Editing a nanobody against a lactose/cellobiose transporter subunit

The starting design is a 121-residue nanobody for which the model finds no reliable position on its target, subunit IIA of a PTS lactose/cellobiose transporter from Bacillota. All structures and binding outcomes here are computed, not measured.

Target sequence: MNIHENAFSIILHSGNARSKTMQALQSAREQQFSEADNLLEEAEKEINVAHKVQTEMIQSNARGEEINLSILLIHAQDHLMTAMLAIDLAKEILLLHKDKVQK

Starting nanobody: QVQLVESGGGSVQAGGSLRLSCAASGVTNGIGAMGWFRQAPGKQREFVAAIIENEREIYYADSVKGRFTITRDNAKNTMYLQMDSLKPEDTAVYYCNAYVRDSEDKLTKYWGQGTQVTVSS

Numbering is sequential along each chain rather than by an antibody scheme. Each variant edits the incumbent, the best design so far, and is compared with it. Edited residues always belong to the nanobody.

What happens when Asp105 in CDR3 changes to Gly?

Prediction: The variant binds more weakly by the model, so the starting design stays. The edit removes a negative charge and frees the backbone, but neither version docks reliably, so contacts cannot explain the loss.

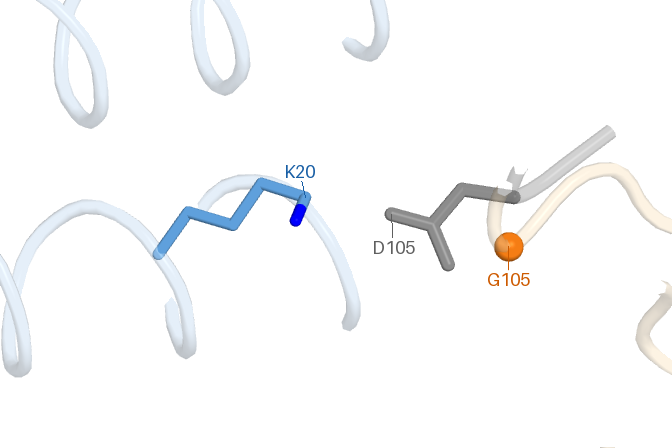
Asp105 to Gly near target Lys20, with the old side chain gray, the new one orange and target residues blue. Dashes in these pictures mark polar contacts in a single prediction; the text goes by what most predictions agree on, which may be fewer bonds.

How does Ala33 to Gly, in CDR1, fare?

Prediction: The effect is positive, and this variant becomes the incumbent. The nanobody now takes up a defined position, with Gly33 just grazing target Phe8 and Leu12. Removing a methyl group may let these hydrophobic residues come closer.

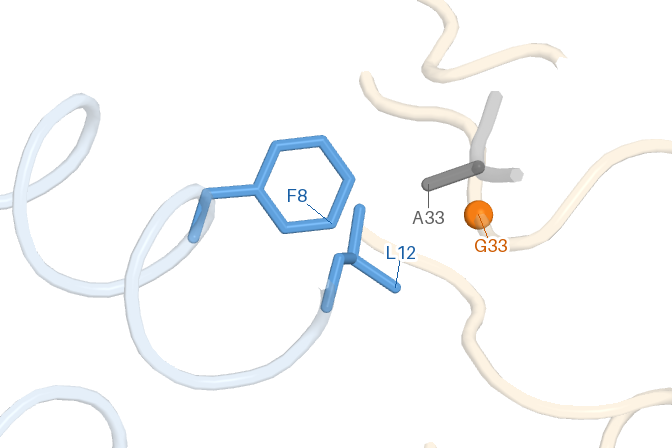
Ala33 to Gly beside target Phe8 and Leu12.

What about Asp105 to Gly together with Lys106 to Leu, both in CDR3?

Prediction: The variant is expected to bind more tightly, and both edits are carried forward. Position 105 gives up its packing and salt bridge with target Lys20 but keeps a backbone hydrogen bond to Asn16. Where Lys106 only brushed target Glu46, leucine lies against Glu42, Lys45 and Glu46, plausibly using the nonpolar stems of these charged side chains.

Nanobody Leu107 also gains a backbone hydrogen bond to target Glu46, while nanobody Phe37 and Asn97 lose their packing against target His4 and Phe8, respectively. Gly105 alone was unfavorable earlier, but in a different background, so neither edit can claim the gain.

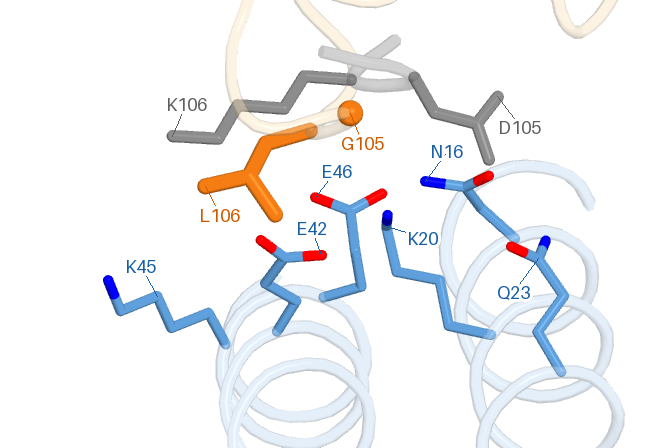
Asp105 to Gly and Lys106 to Leu, with target Asn16, Lys20, Glu42, Lys45 and Glu46.

Does Glu104 to Ser, in CDR3, make a difference?

Prediction: Computed binding is essentially unchanged, and the incumbent stays. Glutamate forms a salt bridge with target Lys45, whereas the short, neutral serine only skims Lys20 and Glu42. Nanobody Phe37 regains contact with target His4. The salt bridge appears dispensable.

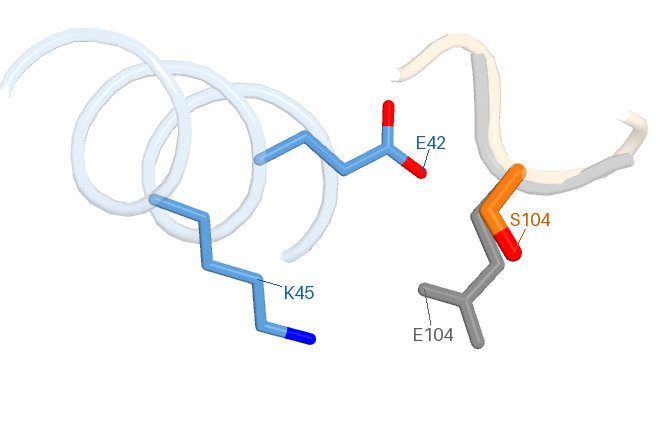
Glu104 to Ser near target Glu42 and Lys45.

What follows from Leu107 to His, in CDR3?

Prediction: The effect is strongly negative, and the edit is dropped. Leucine nestles against target Leu12, His13, Asn16 and Glu46, and its backbone hydrogen-bonds to Glu46. With histidine, the model can no longer place the nanobody reliably. A rigid, polar ring probably fits this spot poorly.

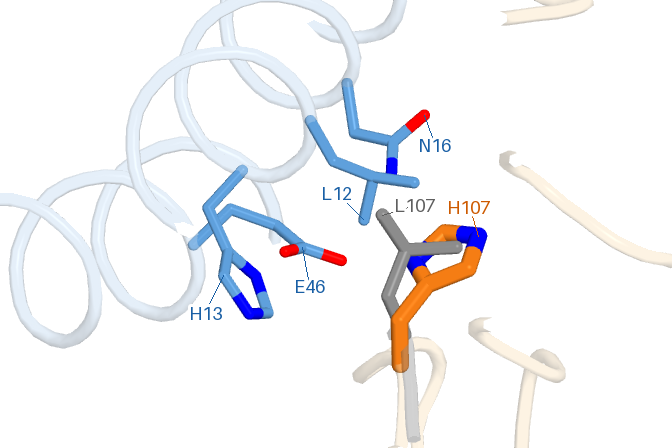
Leu107 to His among target Leu12, His13, Asn16 and Glu46.

And Leu107 to Ile?

Prediction: This variant is far inferior by the score, so leucine stays. Isoleucine still meets target Leu12, His13 and Asn16, but loses both the packing and the backbone hydrogen bond with Glu46. The two side chains are equally large and similarly hydrophobic, which points to shape: isoleucine branches next to the backbone and may push it out of place.

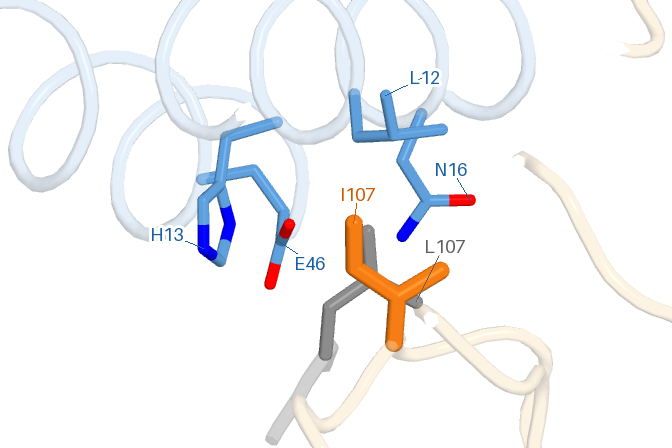
Leu107 to Ile among target Leu12, His13, Asn16 and Glu46.

How do Tyr59 to His in CDR2 and Gly105 to Tyr in CDR3 do together?

Prediction: The pair impairs modelled binding and is not kept. His59 preserves tyrosine's packing against target Leu72 and His75 but not its hydrogen bond to His75. Tyr105 offers only the backbone bond to target Asn16 that glycine already makes, and nanobody Asn97 gains packing against target Phe8. Either edit could be responsible.

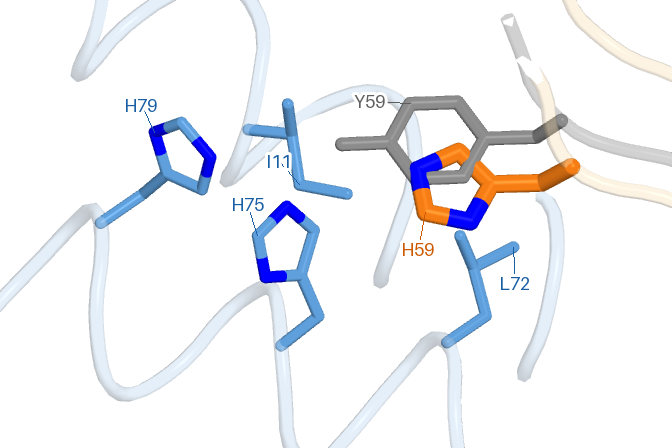
Tyr59 to His near target Leu72 and His75.

What comes of Gly33 to Ala in CDR1 with Glu57 to Gln in CDR2?

Prediction: The variant is much less likely to bind, by the model, and the incumbent stands. Docking becomes uncertain, taking with it Gly33's light contact with target Phe8 and Leu12 and Glu57's hydrogen bond to target His79. The earlier gain from removing alanine makes its return the likelier cause, though the edits are not separated here.

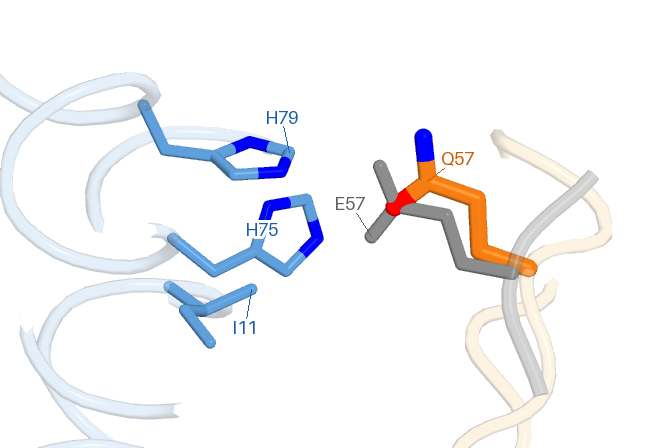
Glu57 to Gln near target His75 and His79.

What does Leu107 to Ser do?

Prediction: Binding is expected to weaken, though less than with histidine or isoleucine, and leucine remains. Serine trades leucine's packing for hydrogen bonds to target Asn16 and Glu46, while keeping the backbone bond to Glu46. Nanobody Asn97 also settles against target Phe8. The retained backbone bond may soften the loss, but polar contacts do not seem to replace a well-fitted leucine.

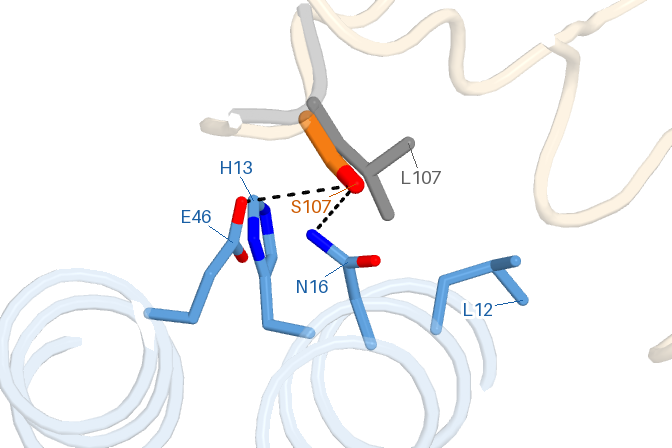
Leu107 to Ser among target Leu12, His13, Asn16 and Glu46.

How does the model treat Tyr99 to Arg, in CDR3?

Prediction: The edit impairs computed binding severely and is discarded. Tyrosine covers target Phe8, Ser9 and Leu12. Arginine keeps the latter two and hydrogen-bonds to Ser9, but loses Phe8. A new salt bridge from nanobody Lys109 to target Glu5 does not compensate, suggesting that this largely hydrophobic patch prefers a ring to a charge.

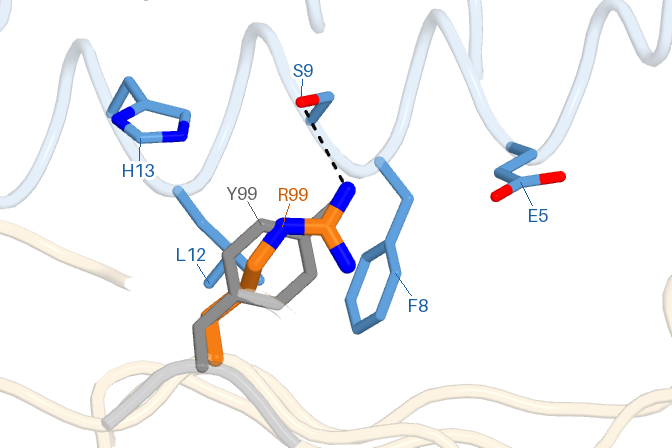
Tyr99 to Arg beside target Phe8, Ser9 and Leu12.

What if Tyr59 to Phe is combined with Asn97 to His, in CDR3?

Prediction: The score hardly moves, so neither edit is adopted. Phe59 still rests on target Leu72 and His75 but lacks the hydroxyl that bonds to His75. His97 makes fuller contact with target Phe8 than asparagine does. The changes may offset each other, or both may matter little.

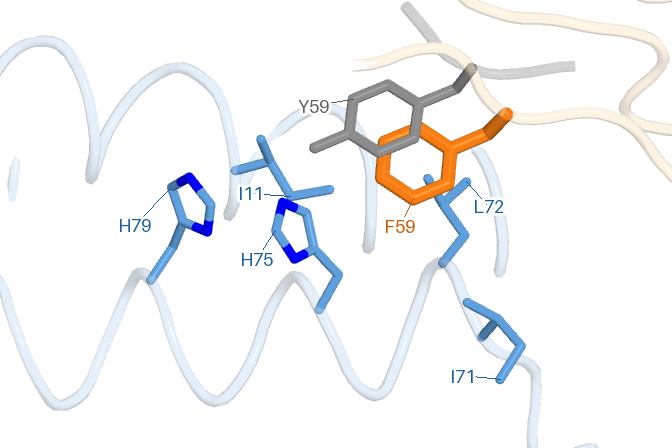
Tyr59 to Phe near target Leu72 and His75.

What is the effect of Ile52 to Leu in CDR2 plus Arg101 to Tyr in CDR3?

Prediction: The effect is about neutral, leaving the incumbent in place. Leu52 keeps isoleucine's hydrophobic contact with target Phe8 and Leu12 but loses Ile11. Tyr101 leans on target Asn16 where arginine forms a hydrogen bond, and nanobody Lys109 gains a salt bridge with target Glu5. These exchanges seem tolerated, at least together.

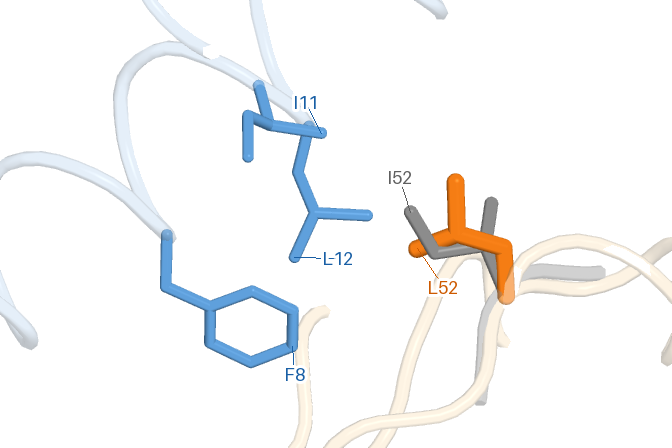
Ile52 to Leu beside target Phe8, Ile11 and Leu12.

Where does Gly33 to Met lead?

Prediction: The variant is modelled to bind far more weakly, so glycine stays. Methionine presses against target Phe8 and Leu12, which glycine only grazes. Nanobody Phe47 gains contact with Phe8, but nanobody Tyr99 loses it. Along with the alanine result, this suggests that a side chain here crowds the patch, even when its chemistry matches.

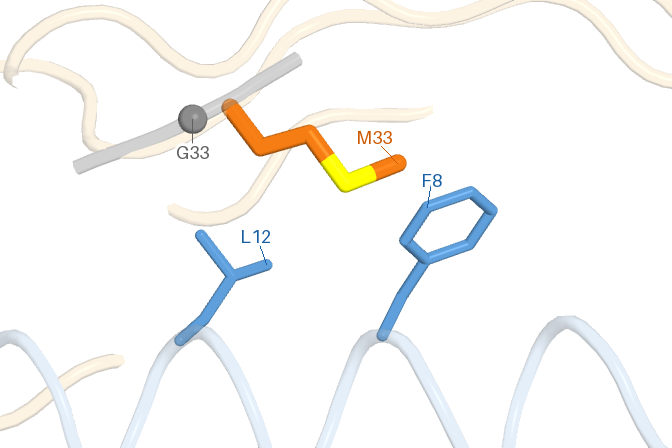
Gly33 to Met beside target Phe8 and Leu12.

What about Tyr59 to Asn?

Prediction: Modelled binding stays about level, and the edit is not taken up. The smaller asparagine still touches target Leu72 but loses both packing and hydrogen bonding with His75. Nanobody Phe37 and Asn97 pick up packing against target His4 and Phe8, respectively, which may compensate. Neither ring nor hydroxyl appears essential here.

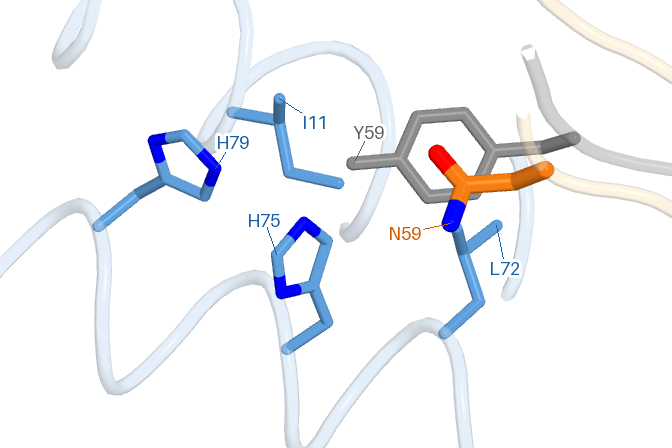
Tyr59 to Asn near target Leu72 and His75.

How does Glu53 to Trp, in CDR2, turn out?

Prediction: This variant is superior by the score and becomes the incumbent. Neither residue makes lasting contact with the target, so the contacts do not explain the gain. Exchanging a negative charge for a bulky ring might influence the loop's shape, but that is conjecture.

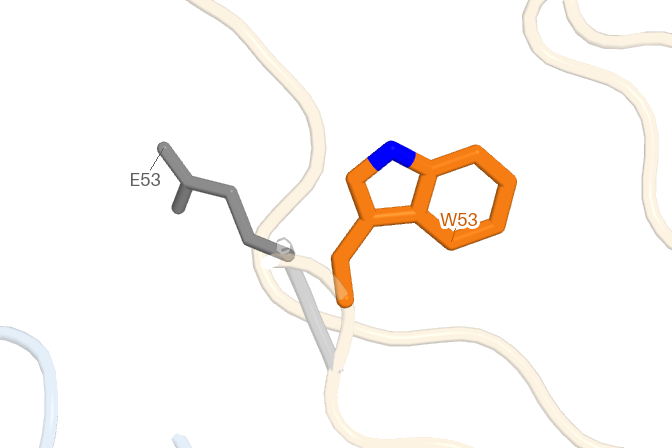
Glu53 to Trp, with no target residue close enough to draw.

Does Gly32 to Ala, in CDR1, change anything?

Prediction: There is no appreciable change in expected binding, and glycine is retained. Both residues only brush target Leu12. Unlike neighboring position 33, this one seems to have room for a methyl group.

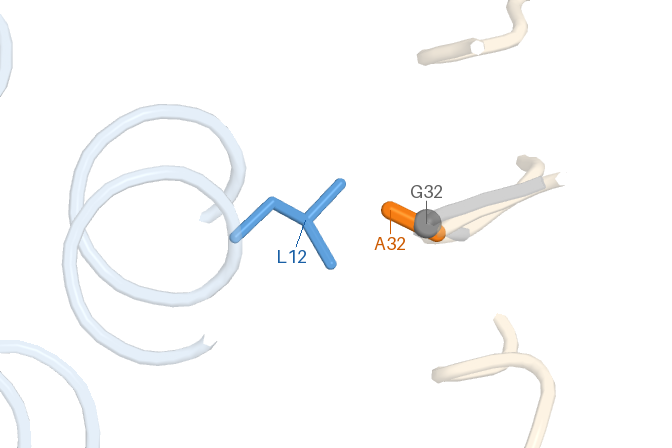
Gly32 to Ala near target Leu12.

What results from Glu57 to Thr?

Prediction: The variant is about as likely to bind, by the model, and is not adopted. In this incumbent, glutamate hydrogen-bonds to target His75, whereas the shorter threonine makes no lasting contact. The bond apparently contributes little.

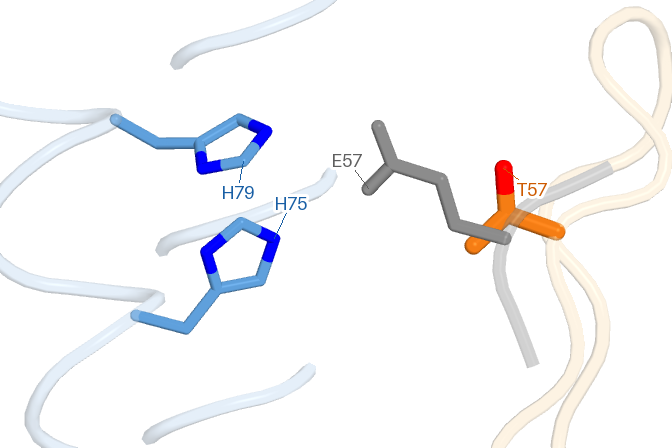
Glu57 to Thr near target His75 and His79.

How does Asn97 to Gly fare?

Prediction: The effect is negative, so asparagine stays. Its faint contact with target Phe8 disappears with the side chain. So light a contact may not explain the loss; glycine could also loosen the base of CDR3.

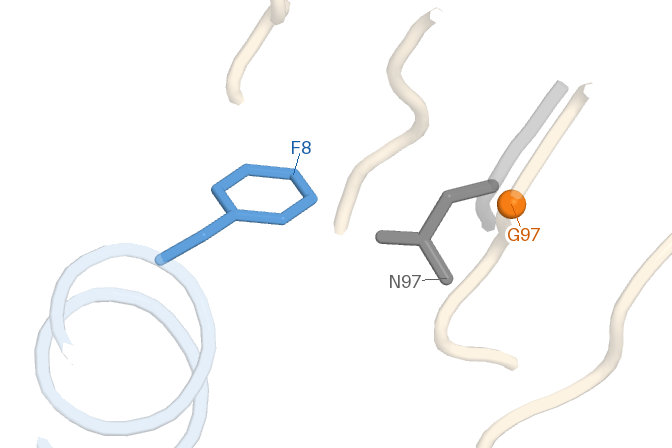
Asn97 to Gly near target Phe8.

The best design overall carries Ala33 to Gly, Glu53 to Trp, Asp105 to Gly and Lys106 to Leu. It is predicted to bind far better than the starting design, and its modelled interface is moderately confident.

Final nanobody: QVQLVESGGGSVQAGGSLRLSCAASGVTNGIGGMGWFRQAPGKQREFVAAIIWNEREIYYADSVKGRFTITRDNAKNTMYLQMDSLKPEDTAVYYCNAYVRDSEGLLTKYWGQGTQVTVSS

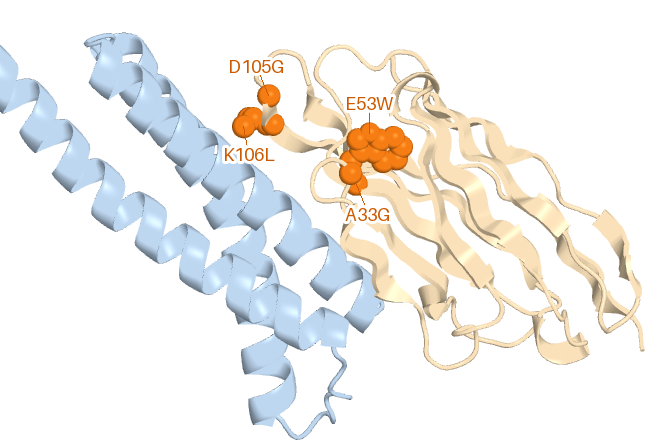
The final complex, with the target pale blue, the nanobody pale orange and side chains that differ from the start as orange spheres.

What does this target want from a binder?

The predictions favor hydrophobic cover for the helical patch around target Phe8 and Leu12, supplied by nanobody Ala50, Ile52 and especially the aromatic Tyr99, with Gly33 leaving room. They favor leucine at 107, lying against target Leu12, His13 and Asn16 with its backbone bonded to Glu46. Gly105 and Leu106 are favored as a pair, the first bonding to target Asn16 through its backbone and the second resting on Glu42 and Glu46. Trp53 is preferred for reasons that remain unclear.

Nanobody framework residues Phe37, Arg45, Phe47 and Trp111, none of them varied, contact the target's N-terminal end, including a salt bridge from Arg45 to Glu5. The side-chain polar contacts of nanobody positions 57, 59 and 104 look replaceable. The predictions argue against alanine or methionine at 33, glycine at 97, arginine at 99, and histidine, isoleucine or serine at 107.